The target is 6-carboxy-5,6,7,8-tetrahydropterin synthase: MEIRLDGWRLNLTFAAAHFIADYSKCSRLHGHSYAVSIVIKGEPKKGIILDFVELKNKIRQIIEELDHKVIIPTKGEIKINMGENEIEVKHREKRFIFPKEDCAFIPTESSSAENLASYILQKFLESFVPPSNIEEVGIGVDEGYGQGAWAWRKIK

The starting design is a three-helix minibinder of 64 residues: MDQEVLQLAIKTMQKVRSKEMFRAFKKVYDRFTDLSDKGELTEKDKKELLRAFEKLLREAEAAN

Modelled complex:
């Protein structure tokens, strides 16, 4: 049995800017509206798999760290230089400078929907001790309506 | 670059708010990047860098 939270309908959304190094026009700085969906597979205990409010709150806490930020992946080929109040990001002939508080760093190779889904799933699981009735967790990340990626983790 | 050291460095940098603390942070960060760029980061170096950033992070949090 599973429960589902639809990111768009529940307004589990954030706005962020990024670029994907060496990937056509996506290598230019640009932004998306993102939506985060979650699926929990498991058995009900006393008729309930998990509290929906608790799930929404956990997703919102993760989203808040990404919302209105420039997302910078740290495992790729991007060079990150740290100043006192600003971050310089370089790749090949491109150079960007951002206020340090405007950046969100993620330990991924890129900032694609696939990498964001995996990252958000990891962050969710760090703050979530699954009760014994939980079998699998999925995080979906959409870049605007109609396209996105899902990451899954089996608990059992 | 070693991701465990880098993530701790980023966390530390985000908490540093004074020029004095930034200079201390920058010394450690520059050593980290130099060793990384040369491919000379040993496990001993990694442990020393983690301890140094952890100390700076605690100091930065206490100052805030």
């Amino acid at each position: 049995m599973e429960i589902r939270l639809d990111g768009w309908r529940l307004n589990l959304t954030f706005a962020a800017a990024h670029f994907i190094a060496d990937y056509s026009k996506c290598s230019r700085l640009h932004g998306h509206s993102y939506a985060v969906s979650i699926v929990i597979k498991g058995e009900p205990k006393k008729g309930i798999i998990l509290d929906f409010v608790e799930l929404k709150n956990k997703i919102r806490q993760i989203i808040e760290e990404l919302d209105h930020k420039v997302i910078i992946p740290t495992k790729g080929e991007i060079k990150i230089n740290m100043g006192e109040n600003e971050i310089e990001v370089k790749h090949r002939e491109k150079r960007f400078i951002f206020p340090k508080e405007d950046c969100a760093f993620i330990p991924t190779e890129s900032s694609s929907a696939e990498n964001l889904a995996s990252y958000i799933l990891q962050k969710f699981l760090e703050s979530f001790v699954p009760p014994s009735n939980i079998e699998e967790v999925g995080i979906g990340v959409d870049e605007g309506y109609g396209q996105g990626a899902w990451a899954w983790r089996k608990i059992k | 670059m070693d991701q465990e050291v880098l993530q701790l460095a980023i966390k530390t940098m985000q908490k540093v708010r004074s020029k004095e603390m930034f200079r201390a942070f920058k010394k450690v960060y520059d050593r980290f990047t130099d060793l990384s760029d040369k491919g000379e980061l040993t496990e001993k170096d990694k442990k020393e860098l983690l301890r140094a950033f952890e100390k700076l992070l605690r100091e930065a949090e206490a100052a805030n």

The site spans target strand residues I80, M82, I87 and F105, loop residues T74, K75, G83, E84 and P107, and the helical residue K100. The binder meets it mainly through helices 1 and 2. All structures and outcomes here are computed predictions, not laboratory measurements.

## Variant 1: F22W

Problem. Binder F22, in helix 2, rests against target G83 and E84. Is F22W predicted to strengthen or weaken the complex?

Solution. It is predicted to strengthen it, and the edit is kept. W22 retains both loop contacts and also reaches target M82, although binder K26 loses its hydrogen bond to the M82 backbone. The larger ring probably covers this patch more fully.

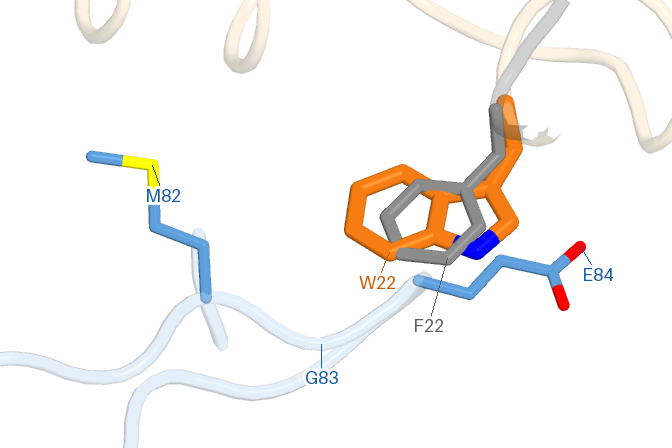
F22W beside target M82, G83 and E84, with the old side chain gray, the new one orange and target residues blue. The close-ups each come from a single predicted structure, whose polar contacts are dashed; a bond that most other predictions lack is treated as absent in the text.

## Variant 2: I10E

Problem. Binder I10, in helix 1, lies against target M82 and F105. How would predicted binding shift if the binder took on I10E?

Solution. It would likely weaken greatly, so I10 stays. The prediction no longer places the binder reliably on the target. A plausible cause is the cost of stripping water from a carboxylate and setting it among nonpolar side chains.

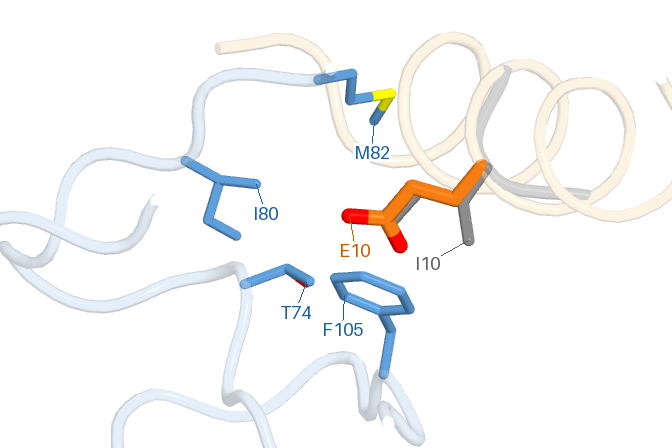
I10E, laid onto the earlier design's pose, with target T74, I80, M82 and F105.

## Variant 3: K19R

Problem. Binder K19, in helix 2, only grazes target E84. Might the K19R variant be expected to bind more poorly?

Solution. No; predicted binding is similar, and K19 stays. R19 forms a salt bridge with target E84, but this brings no clear gain. Both side chains are long and positive, so they may serve equally well beside the acidic loop.

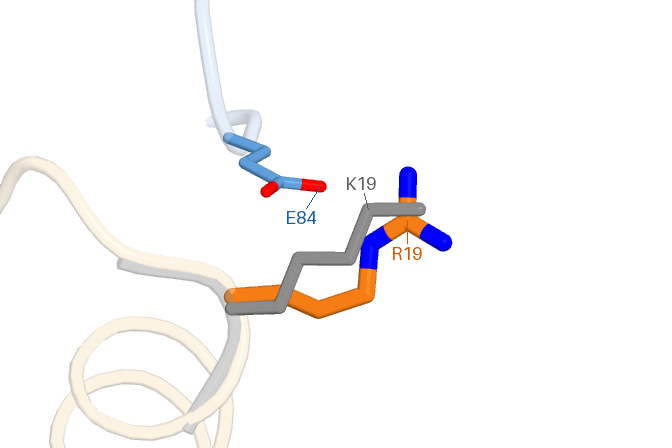
K19R with target E84.

## Variant 4: W22H

Problem. Binder W22 covers target M82, G83 and E84. Does W22H leave the modelled target bound more firmly than the best design so far does?

Solution. No, it is predicted to be held less firmly, and W22 remains. H22 touches target G83 and E84 and hydrogen-bonds to the E84 backbone, but misses M82. Elsewhere, binder K19 gains contact with E84, and binder Y29 gains a hydrogen bond to the backbone of target I80. These additions apparently cannot make up for a smaller, more polar ring.

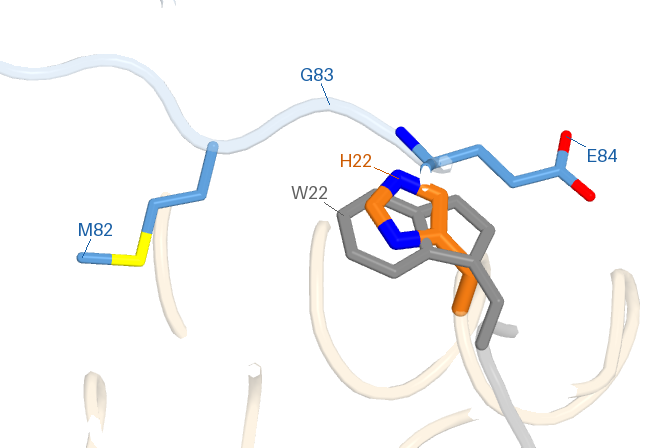
W22H with target M82, G83 and E84.

## Variant 5: Y29K

Problem. Binder Y29, farther along helix 2, leans on target M82. Does Y29K strengthen or weaken the modelled complex?

Solution. It strengthens the modelled complex, making F22W+Y29K the best design so far. K29 still touches target M82, while binder I10, W22 and F25 lose their contacts with it. Lysine's flexible hydrocarbon stem may suit this spot better than a ring, but the contacts do not explain the gain.

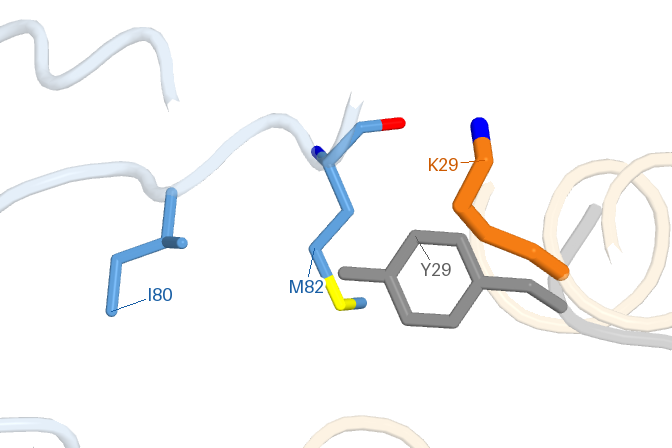
Y29K with target I80 and M82.

## Variant 6: K19Y

Problem. In the best design so far, binder K19 now forms a salt bridge with target E84. How would predicted binding shift with K19Y?

Solution. It would likely weaken sharply, and the edit is dropped. Y19 makes only glancing contact with target E84. Since arginine is tolerated here and neutral tyrosine is not, the positive charge is probably what matters.

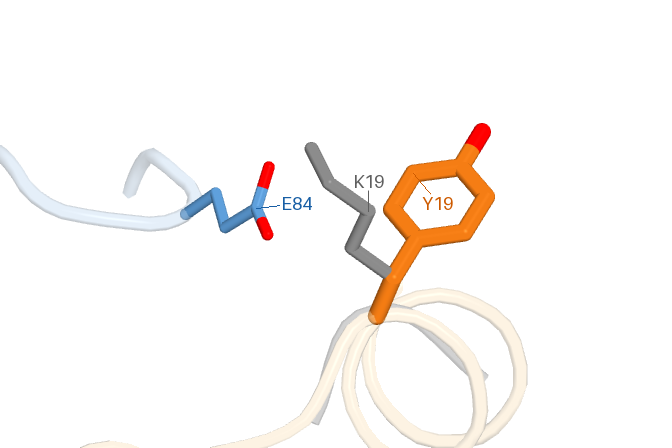
K19Y with target E84.

## Variant 7: W22K

Problem. Binder W22 now sits against target G83 and E84. Might the W22K variant be expected to bind more poorly?

Solution. Yes, far poorer binding is expected, so W22 is retained. No dependable bound arrangement emerges for this variant. Lysine could in principle pair with target E84, but a thin, charged chain seems unable to replace a broad ring lying against the loop.

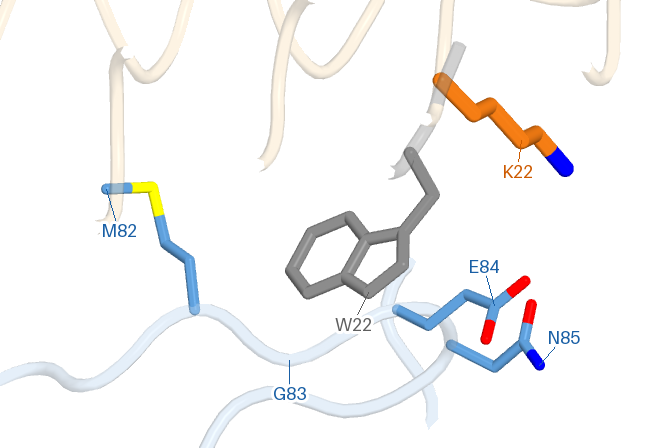
W22K with target M82, G83, E84 and N85.

## Variant 8: F25T

Problem. Binder F25, in helix 2, just brushes target M82. Is F25T predicted to hold the target more firmly than the best design so far does?

Solution. No, the predicted hold is much weaker, and F25 stays. T25 has no lasting contact with the target, and the contacts of helix 1 change. Binder Q3 loses its hydrogen bonds to target T74 and its contact with K75. Binder Q7 picks up K75 and a hydrogen bond to the T74 backbone, while binder I10 meets T74. These distant changes suggest that F25 helps position the helices, a job for which small, polar, beta-branched threonine is poorly suited.

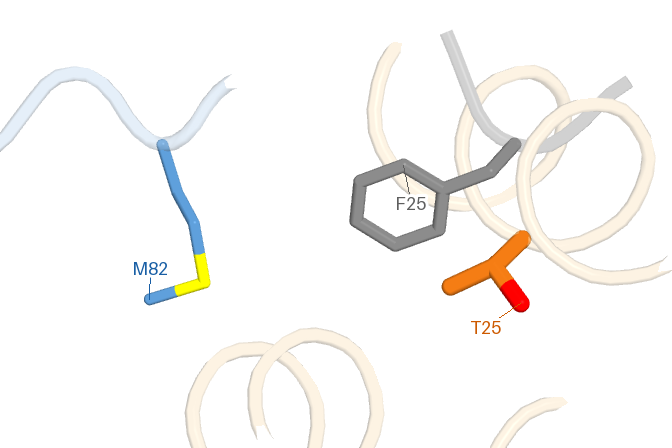
F25T with target M82.

## Variant 9: M13W

Problem. Binder M13, in helix 1, nestles among target M82, I87 and F105, and its backbone hydrogen-bonds to target K100. Is M13W expected to strengthen or weaken the complex?

Solution. It is expected to strengthen it, and M13W+F22W+Y29K is carried forward. W13 preserves those interactions, packs against target K100 and adds a hydrogen bond to the backbone of target G83. Binder F25 also regains contact with M82. The indole probably helps by filling the nonpolar patch while offering its NH to a backbone carbonyl, something the methionine side chain cannot do.

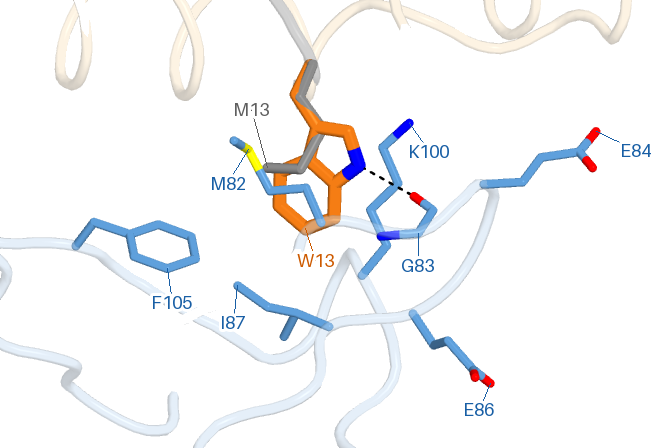
M13W with target M82, G83, E84, E86, I87, K100 and F105.

## Variant 10: V16Y

Problem. Binder V16, in the loop after helix 1, hydrogen-bonds through its backbone to target K100. How would computed binding shift if the binder took on V16Y?

Solution. It would likely weaken, so V16 stays. Y16 keeps the backbone bond without adding a contact of its own, and binder I10 gains contact with target M82. However, binder R17 now lies close to target K100, and repulsion between these positive charges may account for the loss.

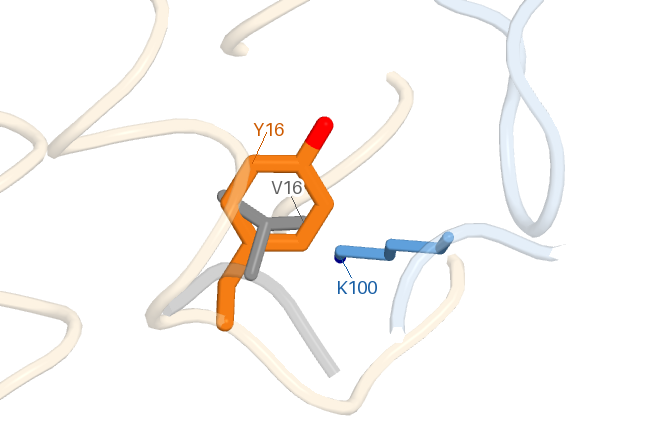
V16Y with target K100.

## Variant 11: W22Y

Problem. Binder W22 once again spans target M82, G83 and E84. Might W22Y be expected to make binding poorer?

Solution. No; binding is predicted to be similar, and W22 stays. Y22 lies against target G83 and E84 and trades packing on M82 for a hydrogen bond to its backbone. Taken with phenylalanine, histidine and lysine, this suggests that the loop prefers a large aromatic side chain bearing a polar group.

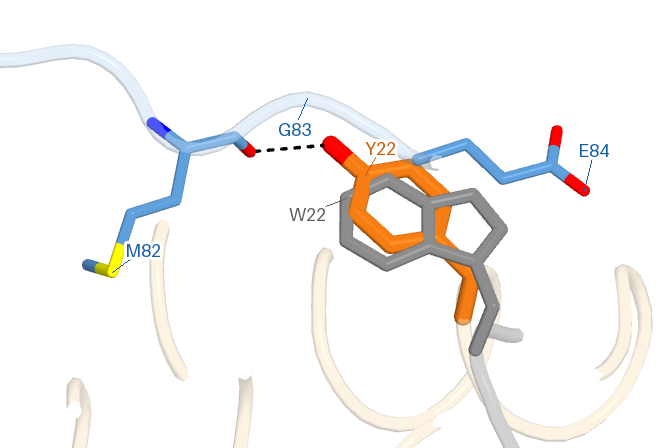
W22Y with target M82, G83 and E84.

## Variant 12: K29F

Problem. Binder K29 runs alongside target M82. Does K29F leave the modelled target bound more firmly than the best design so far does?

Solution. No, less firmly by prediction, and K29 is retained. F29 also touches target M82, and binder Q3 and L6 gain contact with target T74, so the contacts offer no clear explanation. Both rings tried here trail lysine, which hints that flexibility or positive charge is useful at this position.

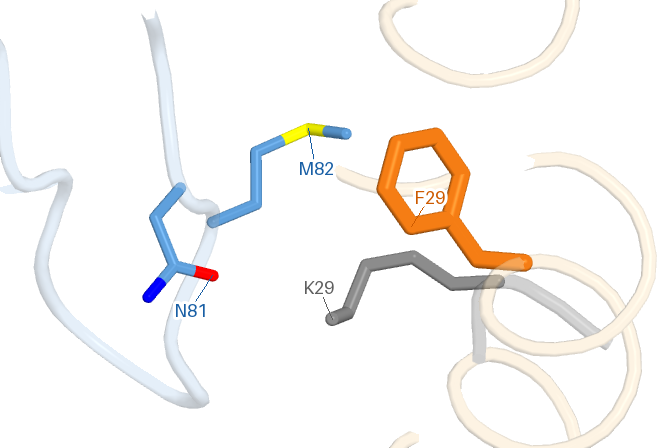
K29F with target N81 and M82.

## Variant 13: A9L

Problem. Binder A9, in helix 1, scarcely reaches target M82. Does A9L strengthen or weaken the predicted complex?

Solution. It weakens the predicted complex and is set aside. L9 does settle against target M82, but binder F25 loses its own contact there. The larger side chain may crowd a space that its neighbours already fill well.

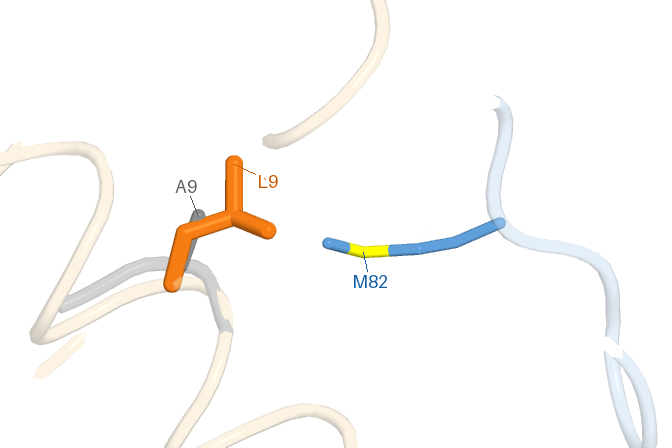
A9L with target M82.

## Variant 14: I10A

Problem. Binder I10 now contacts target I80 and F105. How would predicted binding shift with I10A?

Solution. It would likely weaken, and I10 remains. A10 still touches target F105 but falls short of I80. Binder Q3 moves a hydrogen bond from the backbone of target T74 to that of K75, while binder L6 and W13 gain contacts with target T74 and E86, respectively. Alanine probably underfills the nonpolar patch, a milder defect than putting glutamate's charge there.

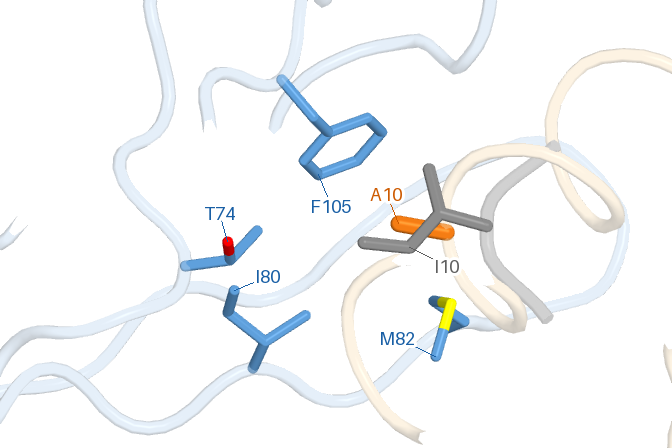
I10A with target T74, I80, M82 and F105.

## Variant 15: F25L

Problem. Binder F25 rests on target M82 in the best design so far. Might the F25L variant be expected to bind more poorly?

Solution. No; similar binding is expected, and F25 stays. Like threonine, leucine makes no persistent target contact here, yet it is tolerated. This suggests that nonpolar bulk supporting the binder's helices matters more at this position than touching M82.

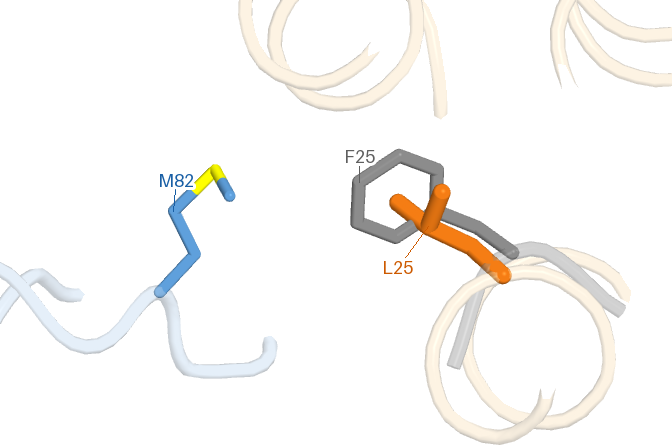
F25L with target M82.

## Variant 16: A63S

Problem. Binder A63, in helix 3, has no stable contact with the target. Is A63S predicted to hold the target more firmly than the best design so far does?

Solution. No, the predicted hold is about the same, and A63 stays. S63 does not engage the target either, and a small change away from the interface probably has little to disturb.

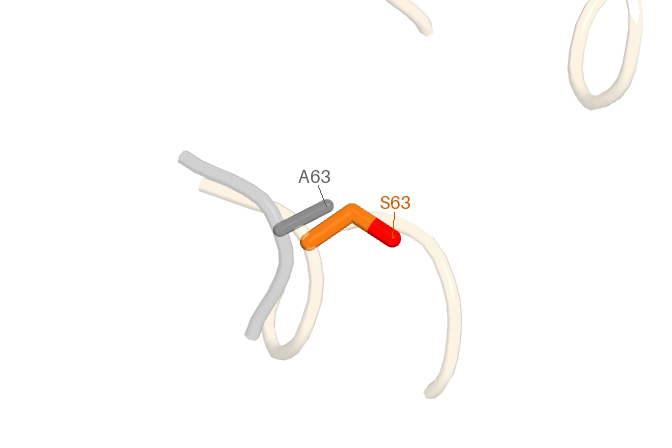
A63S, with no target residue near enough to be drawn.

## The resulting design

The best design overall is M13W+F22W+Y29K, which has a confidently modelled interface and is predicted to bind far better than the start: MDQEVLQLAIKTWQKVRSKEMWRAFKKVKDRFTDLSDKGELTEKDKKELLRAFEKLLREAEAAN

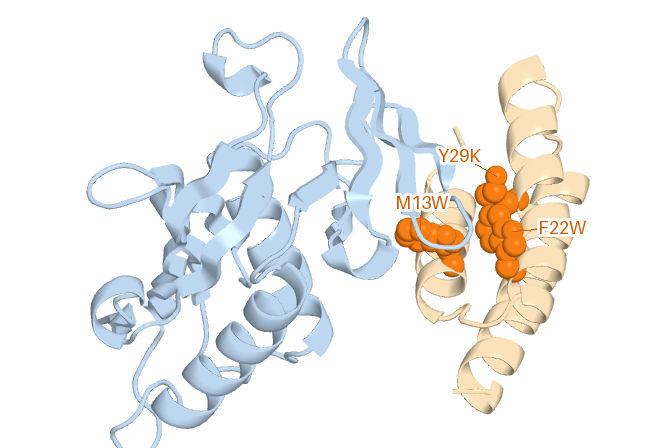
The final complex, with the target pale blue, the binder pale orange and the side chains changed by M13W+F22W+Y29K as orange spheres.

The predictions favor a binder that covers the nonpolar patch of target I80, M82, I87 and F105 together with the neighbouring G83 and E84 loop. On binder helix 1, that means a sizeable nonpolar side chain such as isoleucine at position 10, tryptophan at 13 and a small residue at 9. On helix 2, they favor a positive charge at 19 facing target E84, tryptophan or tyrosine at 22, phenylalanine or leucine at 25, and lysine over either ring tried at 29. Hydrogen bonds from binder Q3 and Q7 to target T74, and from the backbone of binder W13 and V16 to target K100, complete the modelled interface, although neither glutamine is tested by an edit.

The changes predicted to cost most are glutamate at binder position 10, lysine at 22, tyrosine in place of the charge at 19, and threonine at 25. The predictions also disfavor alanine at 10, histidine at 22 and added bulk at 9 or 16, even though each brings new contacts.